# Mutating a minibinder against a Catellatospora ATPase domain protein

The target is a histidine kinase/HSP90-like ATPase domain-containing protein from Catellatospora methionotrophica.

Target sequence: MSSANLQFSVPAGGQGVRAARDAISAAVRQWGFTDPGWVYEICAVTTELVNNAVCHGGGCRGVALSADDASVTVHVTDSSPAEPRQRPGAYGLAIVAAFARAFDTTRLPAGKRVWATMRPCPAIRA

Starting binder sequence: SVEELIKDAEEKIEELKELLKEAEEEAERLKGKGSDELDNKIERLKYRIYALKKAKKELKEATTEEEIERKSYQVRLLLAIQN

Backbone model:
Amino acid sequence: MSSANLQFSVPAGGQGVRAARDAISAAVRQWGFTDPGWVYEICAVTTELVNNAVCHGGGCRGVALSADDASVTVHVTDSSPAEPRQRPGAYGLAIVAAFARAFDTTRLPAGKRVWATMRPCPAIRA
Amino acid sequence: SVEELIKDAEEKIEELKELLKEAEEEAERLKGKGSDELDNKIERLKYRIYALKKAKKELKEATTEEEIERKSYQVRLLLAIQN
């Protein structure tokens, strides 16, 4: 029924991706987004966005979630202001395109923020 | 064509299952010494298989020309991912 937000830093290295996925899963379930397929899909989106930041964006500076009544938007900030190198579908962005209803980037002074808004969750528990 | 895309998706799913099996066997051999990189690879292979299966199913179920185009595009994007 209310808006919810979460923000956290991602540790360097491979454990950061797992930690981000676990934090996202726990948070969205706590907020009432409990459909197993939907939760799996937002975990996949988060994994790909964080992996892109680590592998191609100079490192992941942070992950944020913002939720409303129907869905959640994942934001990942990296350390590279460079334009996205490829169209959705060349790397992990194909996964994002498959599960998100919208995604884009915002240029920042020392990096960029990539965001993805998930499709509505089939069942939301108040 | 839709039939060709479905066939291509099915073949890629089987290819990804073999890659997943190899990665899981390597993780088992490394017991107690596994790497986060290998764990991440395993999870990403699972996500790709899931996404392709879902996209294939949705393409099979599409009935309008607009749905067919949109779902075909999603399958093609997933097929274009490099290993």

All structures and binding changes described here are computed predictions, not measurements.

1. The first variant puts threonine in place of Asp36 and asparagine in place of Asp39, in the binder's second helix. Both aspartates form salt bridges with target Arg18, and Asp36 also rests against Gly14 and Gln15, hydrogen bonding to the latter's backbone. The pair appears to impair predicted binding. Thr36 keeps only target Gly14, and Asn39 has no stable partner. Removing both charges beside Arg18 may be the cost. The starting design remains the running best.

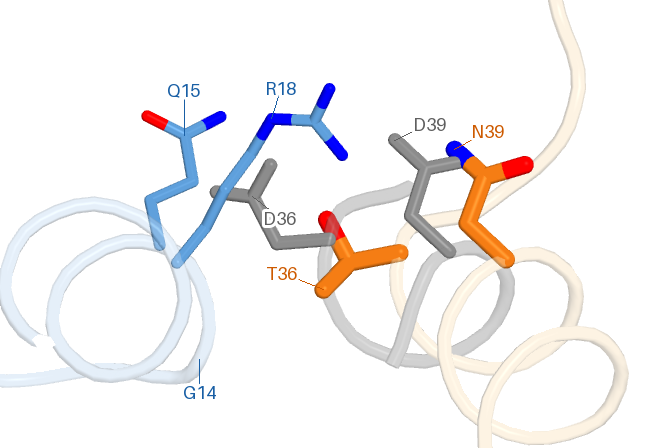
Thr36 and Asn39 near target Gly14, Gln15 and Arg18, with old side chains gray, new ones orange and target residues blue. The close-ups each come from a single predicted structure, whose polar contacts are dashed; the text follows the consensus of the predictions, so the two can differ.

2. Tyrosine goes in place of Ala80, which grazes target Gly89, and valine in place of Ile81, a loop residue lying against target Ala94 and Ile95. The predicted outcome is no real change in binding. Tyr80 finds no lasting contact and Val81 only brushes Ala94, suggesting that this end of the binder tolerates some loss of packing. Neither mutation is kept.

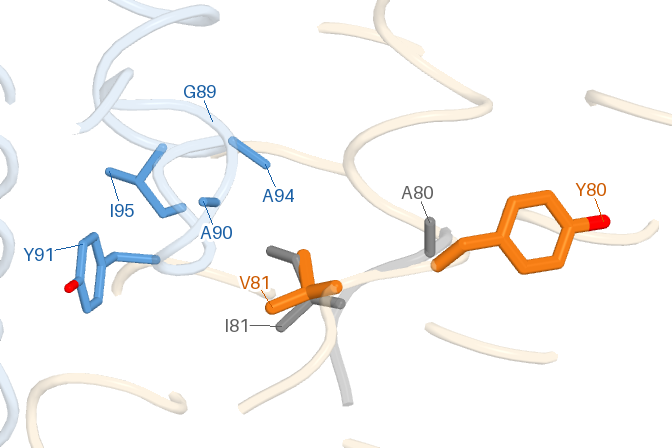
Val81 and Tyr80 with target Gly89, Ala94 and Ile95.

3. In the third helix, isoleucine replaces Leu77, which lightly touches target Pro88, Ala94 and Ala97, and tyrosine replaces Leu78, which packs against Ala94. If these are introduced, binding is expected to weaken sharply. No reliable complex emerges, so there are no contacts to inspect. Tyrosine may be too bulky against the target helix, though isoleucine could share the blame. Both are dropped.

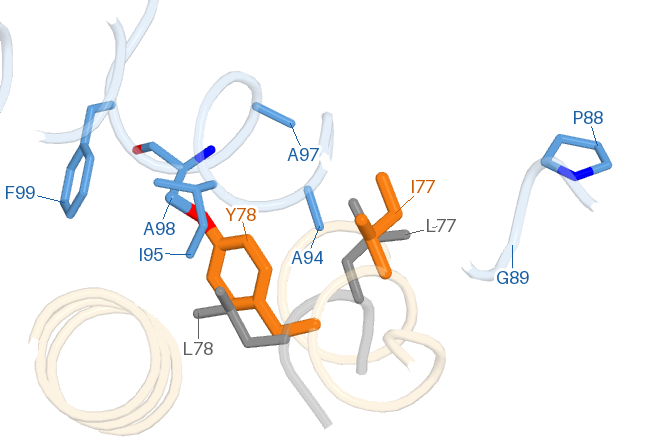
Tyr78 and Ile77 with target Pro88, Ala94, Ile95 and Ala97.

4. This variant has histidine in place of Asp36, the partner of target Gly14, Gln15 and Arg18, and tryptophan in place of Ala80, beside target Gly89. The mutations appear to have no effect on modelled binding. His36 still covers Gly14 and Gln15 but loses the hydrogen bond and salt bridge, while Trp80 engages nothing consistently. The charge at 36 thus seems dispensable, at least with Asp39 present. The running best is unchanged.

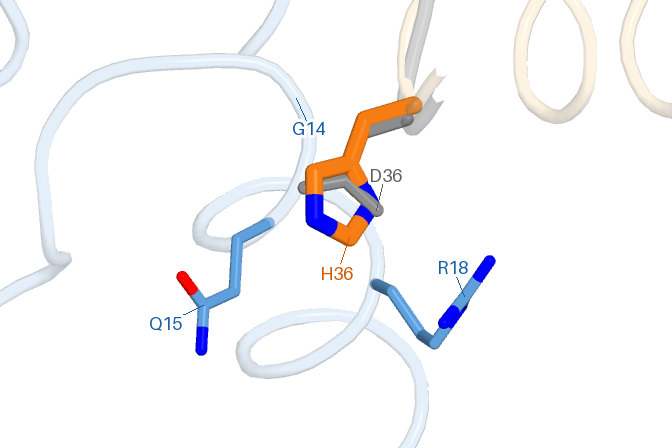
His36 beside target Gly14, Gln15 and Arg18.

5. Aspartate goes in place of Glu37, leucine in place of Gln74 and glutamine in place of Leu77. Glu37 has no regular target contact, Gln74 skims target Ala97, Ala98 and Arg119, and Leu77 skims Pro88, Ala94 and Ala97. The outcome is a predicted gain in binding. Leu74 settles onto both Ala97 and Ala98, while Asp37 only brushes Gly14 and Gln77 only Ala94. Binder Leu78 now reaches target Ile95, and binder Lys54 trades its salt bridge with target Glu41 for packing on Phe99. Covering small nonpolar residues with leucine is the likeliest benefit, though it is not tested alone. This variant becomes the running best.

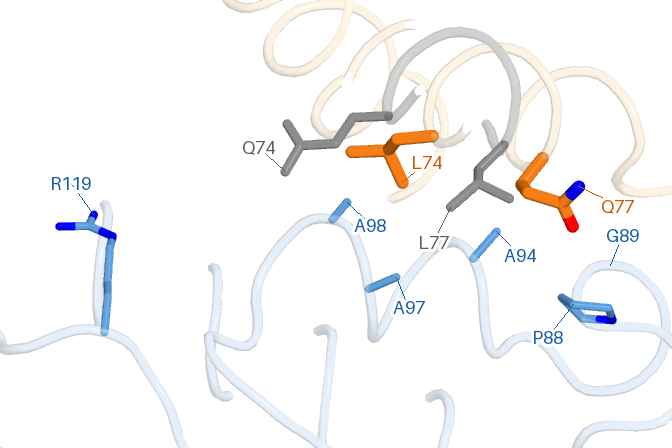
Leu74 and Gln77 with target Ala94, Ala97, Ala98 and Arg119.

6. Aspartate replaces both Glu43, which grazes target Arg21, and Leu74, which covers target Ala97 and Ala98. Glutamate replaces Gln77, at the edge of target Ala94. With these mutations, binding is predicted to weaken. Asp43 gains a salt bridge to Arg21, binder Lys54 swings back from target Phe99 to Glu41, and Glu77 stays peripheral, but Asp74 loses hold of the target. A carboxylate is poorly suited to alanine methyl groups, and the added salt bridges apparently cannot compensate. The variant is set aside.

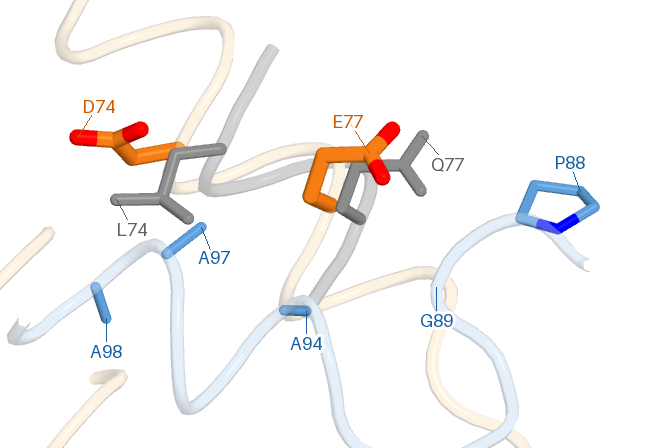
Asp74 and Glu77 with target Ala94, Ala97 and Ala98.

7. The second helix takes tyrosine in place of Lys46, histidine in place of Tyr47 and isoleucine in place of Lys54. Lys46 skims target Tyr40, Tyr47 lies across Tyr40, Ala44 and Thr47, and Lys54 packs against Phe99 while hydrogen bonding to the Ala98 backbone. The combination appears to impair computed binding. Tyr46 and His47 keep their predecessors' partners, and Ile54 retains Phe99 without the hydrogen bond. That lost bond or the smaller ring at 47 could be responsible. None is carried forward.

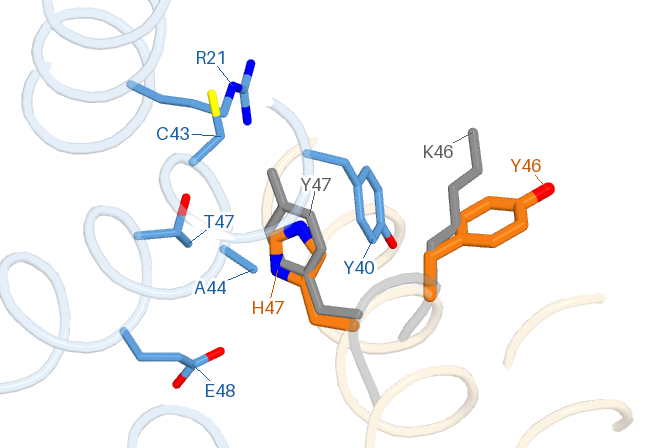
His47 and Tyr46 with target Tyr40, Ala44 and Thr47.

8. Arginine goes in place of Tyr50, which packs against target Tyr40, Glu41 and Phe99 and hydrogen bonds to Glu41. Isoleucine goes in place of Leu79, which has no steady target partner. The modelled outcome is a gain in binding. Arg50 keeps the packing, extends it to Gly37 and forms a salt bridge with Glu41, while Ile79 stays off the interface. Binder Lys54 also pairs with Glu41, and target Ala94 gains binder Leu74 as it loses Ile81. Arginine probably suits this spot because its long chain can lie against aromatic rings while its tip meets the acid. This is the new running best.

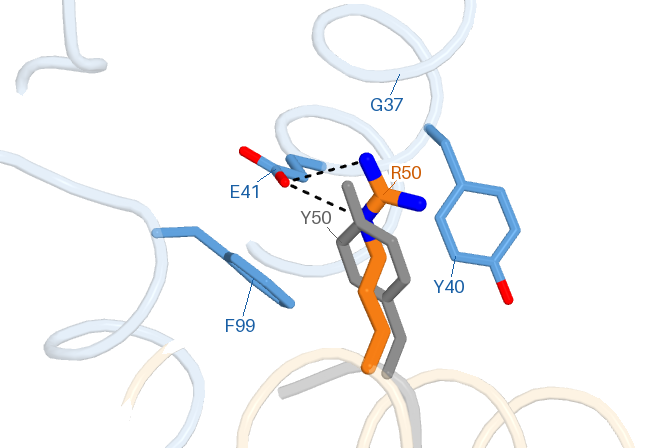
Arg50 among target Gly37, Tyr40, Glu41 and Phe99.

9. Histidine replaces both Arg50, the partner of target Gly37, Tyr40, Glu41 and Phe99, and Leu78, which sits on target Ala94 and Ile95. If both are introduced, predicted binding falls steeply. His50 holds only Tyr40 and Phe99. His78 keeps its neighbors and hydrogen bonds to the Ala94 backbone, but binder Leu74 comes away from target Ala94, Ala97 and Ala98. Shorter reach at 50 and a polar ring on the hydrophobic patch may both contribute. The running best stands.

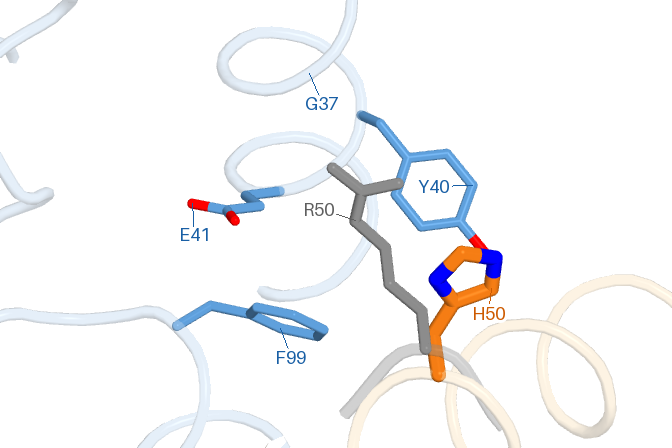
His50 with target Gly37, Tyr40, Glu41 and Phe99.

10. This variant carries arginine in place of Asp36, leucine in place of Arg50 and tyrosine in place of Ala51. Asp36 pairs with target Arg18, Arg50 pairs with target Glu41, and Ala51 fits against target Phe99. The mutations appear to impair predicted binding severely, leaving no trustworthy arrangement of the two proteins. Arg36 could repel Arg18, Leu50 cannot form a salt bridge, and Tyr51 may not fit where a methyl group does. All are discarded.

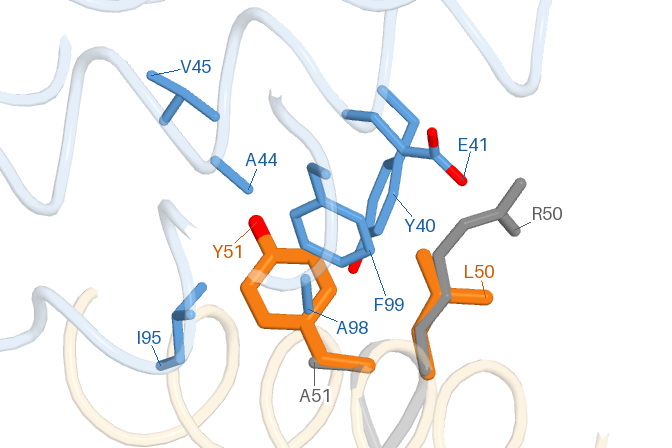
Tyr51 and Leu50, laid onto the earlier design's pose, with target Tyr40, Glu41, Ile95 and Phe99.

11. Histidine goes in place of Arg48, which just reaches target Ile95. Alanine replaces Glu69 and histidine replaces Tyr73, neither of which keeps contact with the target. The computed outcome is no real change in binding. His48 and binder Ala51 pack against Ile95, while positions 69 and 73 remain uninvolved. Binder Arg50 and Lys54 lose their salt bridges with target Glu41, so the added packing may be offsetting that loss. The mutations are not retained.

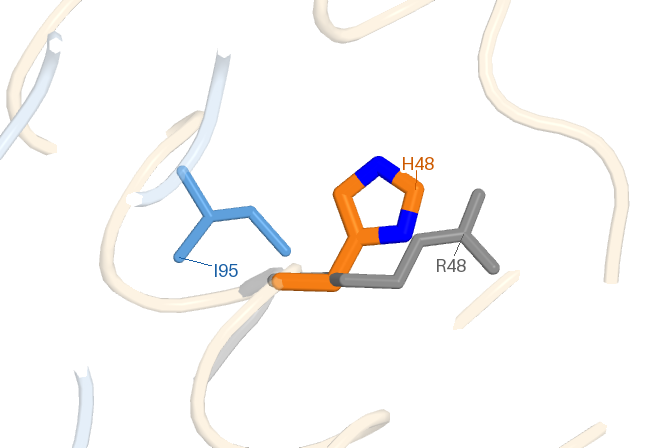
His48 next to target Ile95.

12. Phenylalanine replaces Arg44, and valine replaces both Glu58 and Ile81. Arg44 forms a salt bridge with target Glu48, Glu58 forms one with target Arg119, and Ile81 leans on target Ile95. With this set, binding is expected to weaken greatly. The binder shifts: Phe44 meets target Asn51, Val58 meets Ala98 and Phe99, and Val81 moves to Phe103 and Thr105. Binder Asp36 leaves target Gly14 and Gln15. Since valine at 81 is tolerated in variant 2, the lost charge pairs are the likelier cause, perhaps because they hold the helix in register. The variant is rejected.

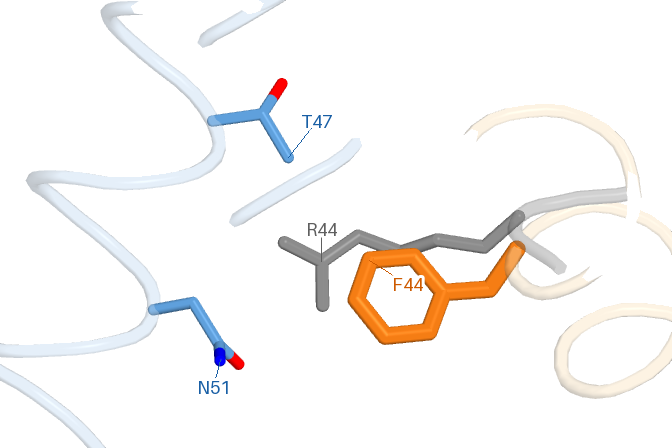
Phe44 near target Thr47 and Asn51, with the old binder laid onto the new pose.

13. Glutamate goes in place of Lys46, which skims target Tyr40, aspartate in place of Glu58, the partner of target Arg119, and phenylalanine in place of Ile81, on target Ile95. The trio appears to impair modelled binding. Glu46 gains a backbone hydrogen bond with Tyr40 and Phe81 adds Gly92, but Asp58 seems too short to reach Arg119. Binder Arg50 also parts from target Glu41, and binder Asp36 loses its hydrogen bond to target Gln15. Together these losses may outweigh the gains. The running best is unchanged.

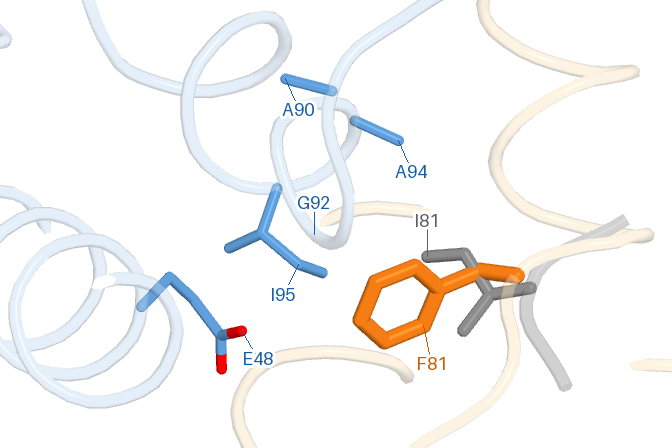
Phe81 with target Gly92, Ala94 and Ile95.

14. Glutamate replaces Asp39, which now only grazes target Arg18, and histidine replaces Arg48, at the fringe of target Ile95. The predicted outcome is essentially unchanged binding. The longer Glu39 forms a salt bridge with Arg18, and His48 and binder Ala51 pack against Ile95. As in variant 11, which shares His48, binder Arg50 and Lys54 lose their salt bridges with target Glu41, suggesting another even trade. Neither mutation is adopted.

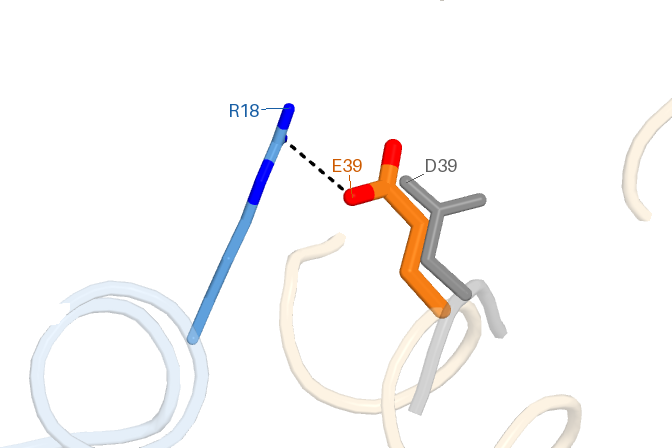
Glu39 beside target Arg18.

15. Tryptophan goes in place of Tyr47, which spans target Tyr40, Ala44 and Thr47, and glutamine in place of Leu78, on target Ala94 and Ile95. If these are introduced, binding is predicted to weaken drastically. No dependable complex is obtained. The larger ring may crowd the target helix, and glutamine would put a polar group on a nonpolar surface, but the effects cannot be separated. Both are dropped.

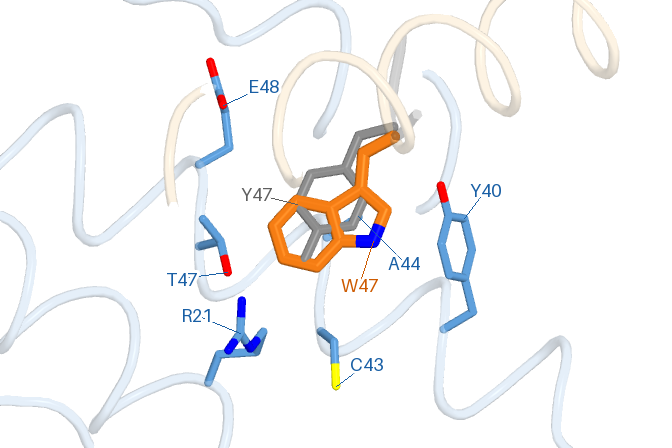
Trp47 with target Tyr40, Ala44 and Thr47.

16. Serine replaces Asp36, which contacts target Gly14, Gln15 and Arg18. Proline replaces Leu74, which covers target Ala94, Ala97 and Ala98, and methionine replaces Gln77, which skims Ala94. The mutations appear to impair computed binding heavily, and the binder finds no convincing position. Proline is the main suspect, since it lacks the backbone NH that a helix needs and could distort the third helix. The running best stays.

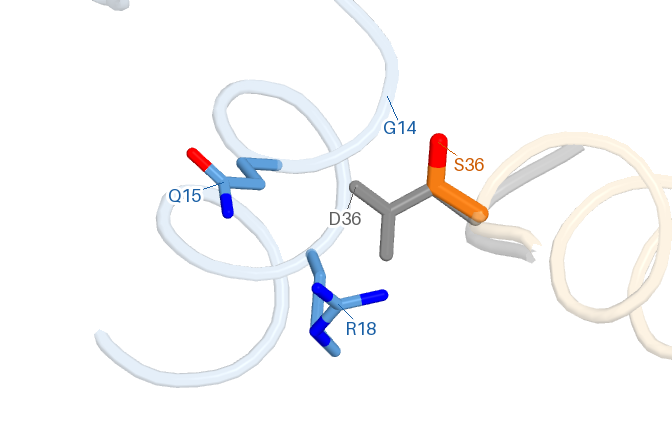
Ser36, laid onto the earlier design's pose, with target Gly14, Gln15 and Arg18.

17. Tyrosine returns in place of Arg50, the salt bridge partner of target Glu41, and leucine in place of Gln77, beside target Ala94. Asparagine replaces Gln82, which has no stable target contact. The outcome is a predicted loss of binding. Tyr50 packs against Tyr40, Glu41 and Phe99, but gives up Gly37 and offers Glu41 only a hydrogen bond. Leu77 brushes Ala94, Asn82 brushes target Tyr91, and Ala94 loses binder Leu74 while regaining Ile81. This largely reverses the contact changes of variant 8, supporting a preference for arginine at 50. The variant is not kept.

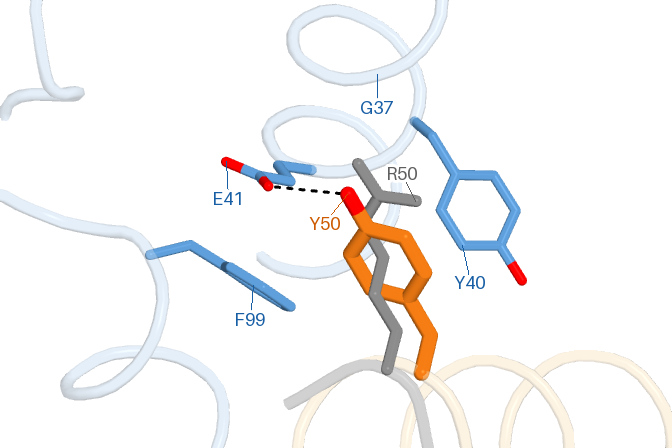
Tyr50 among target Gly37, Tyr40, Glu41 and Phe99.

The best design overall is variant 8, which carries Asp37, Arg50, Leu74, Gln77 and Ile79. Its interface is modelled with confidence, and it is predicted to bind better than the starting design.

Final binder sequence: SVEELIKDAEEKIEELKELLKEAEEEAERLKGKGSDDLDNKIERLKYRIRALKKAKKELKEATTEEEIERKSYLVRQLIAIQN

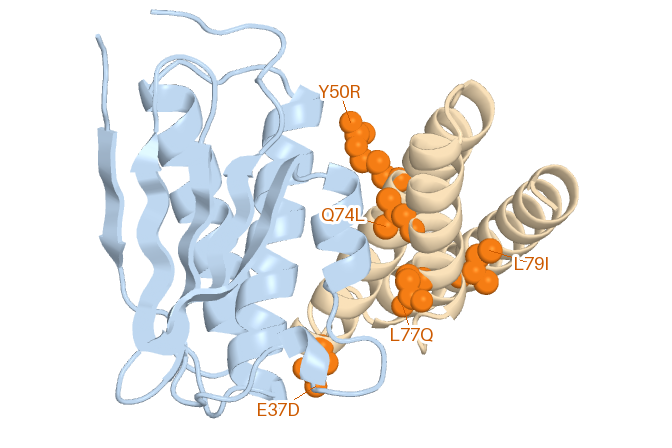
The final complex, with the target pale blue, the binder pale orange and side chains that differ from the start as orange spheres.

The predictions favor a binder that covers the target's nonpolar patch of Ala94, Ile95, Ala97, Ala98 and Phe99 with leucines at 74 and 78 and a small alanine at 51. Alongside, they favor tyrosine at 47 across target Tyr40, Ala44 and Thr47, and arginine at 50 between target Tyr40, Glu41 and Phe99.

Complementary charges surround this packing: binder Asp36 with target Arg18, Arg44 with Glu48, Lys54 with Glu41, and Glu58 with Arg119. Some are negotiable, since the salt bridges from 36, 50 and 54 can be lost without a net penalty in certain variants. Binder positions 48, 69, 73 and 80 tolerate the substitutions tried.

The predictions disfavor charge or proline at 74, polar or aromatic residues at 78, resizing the ring at 47, enlarging Ala51, and removing the charges facing target Arg18 or those facing Glu48 and Arg119. Each of these warnings comes from combined mutations, so the part played by any single position remains an inference.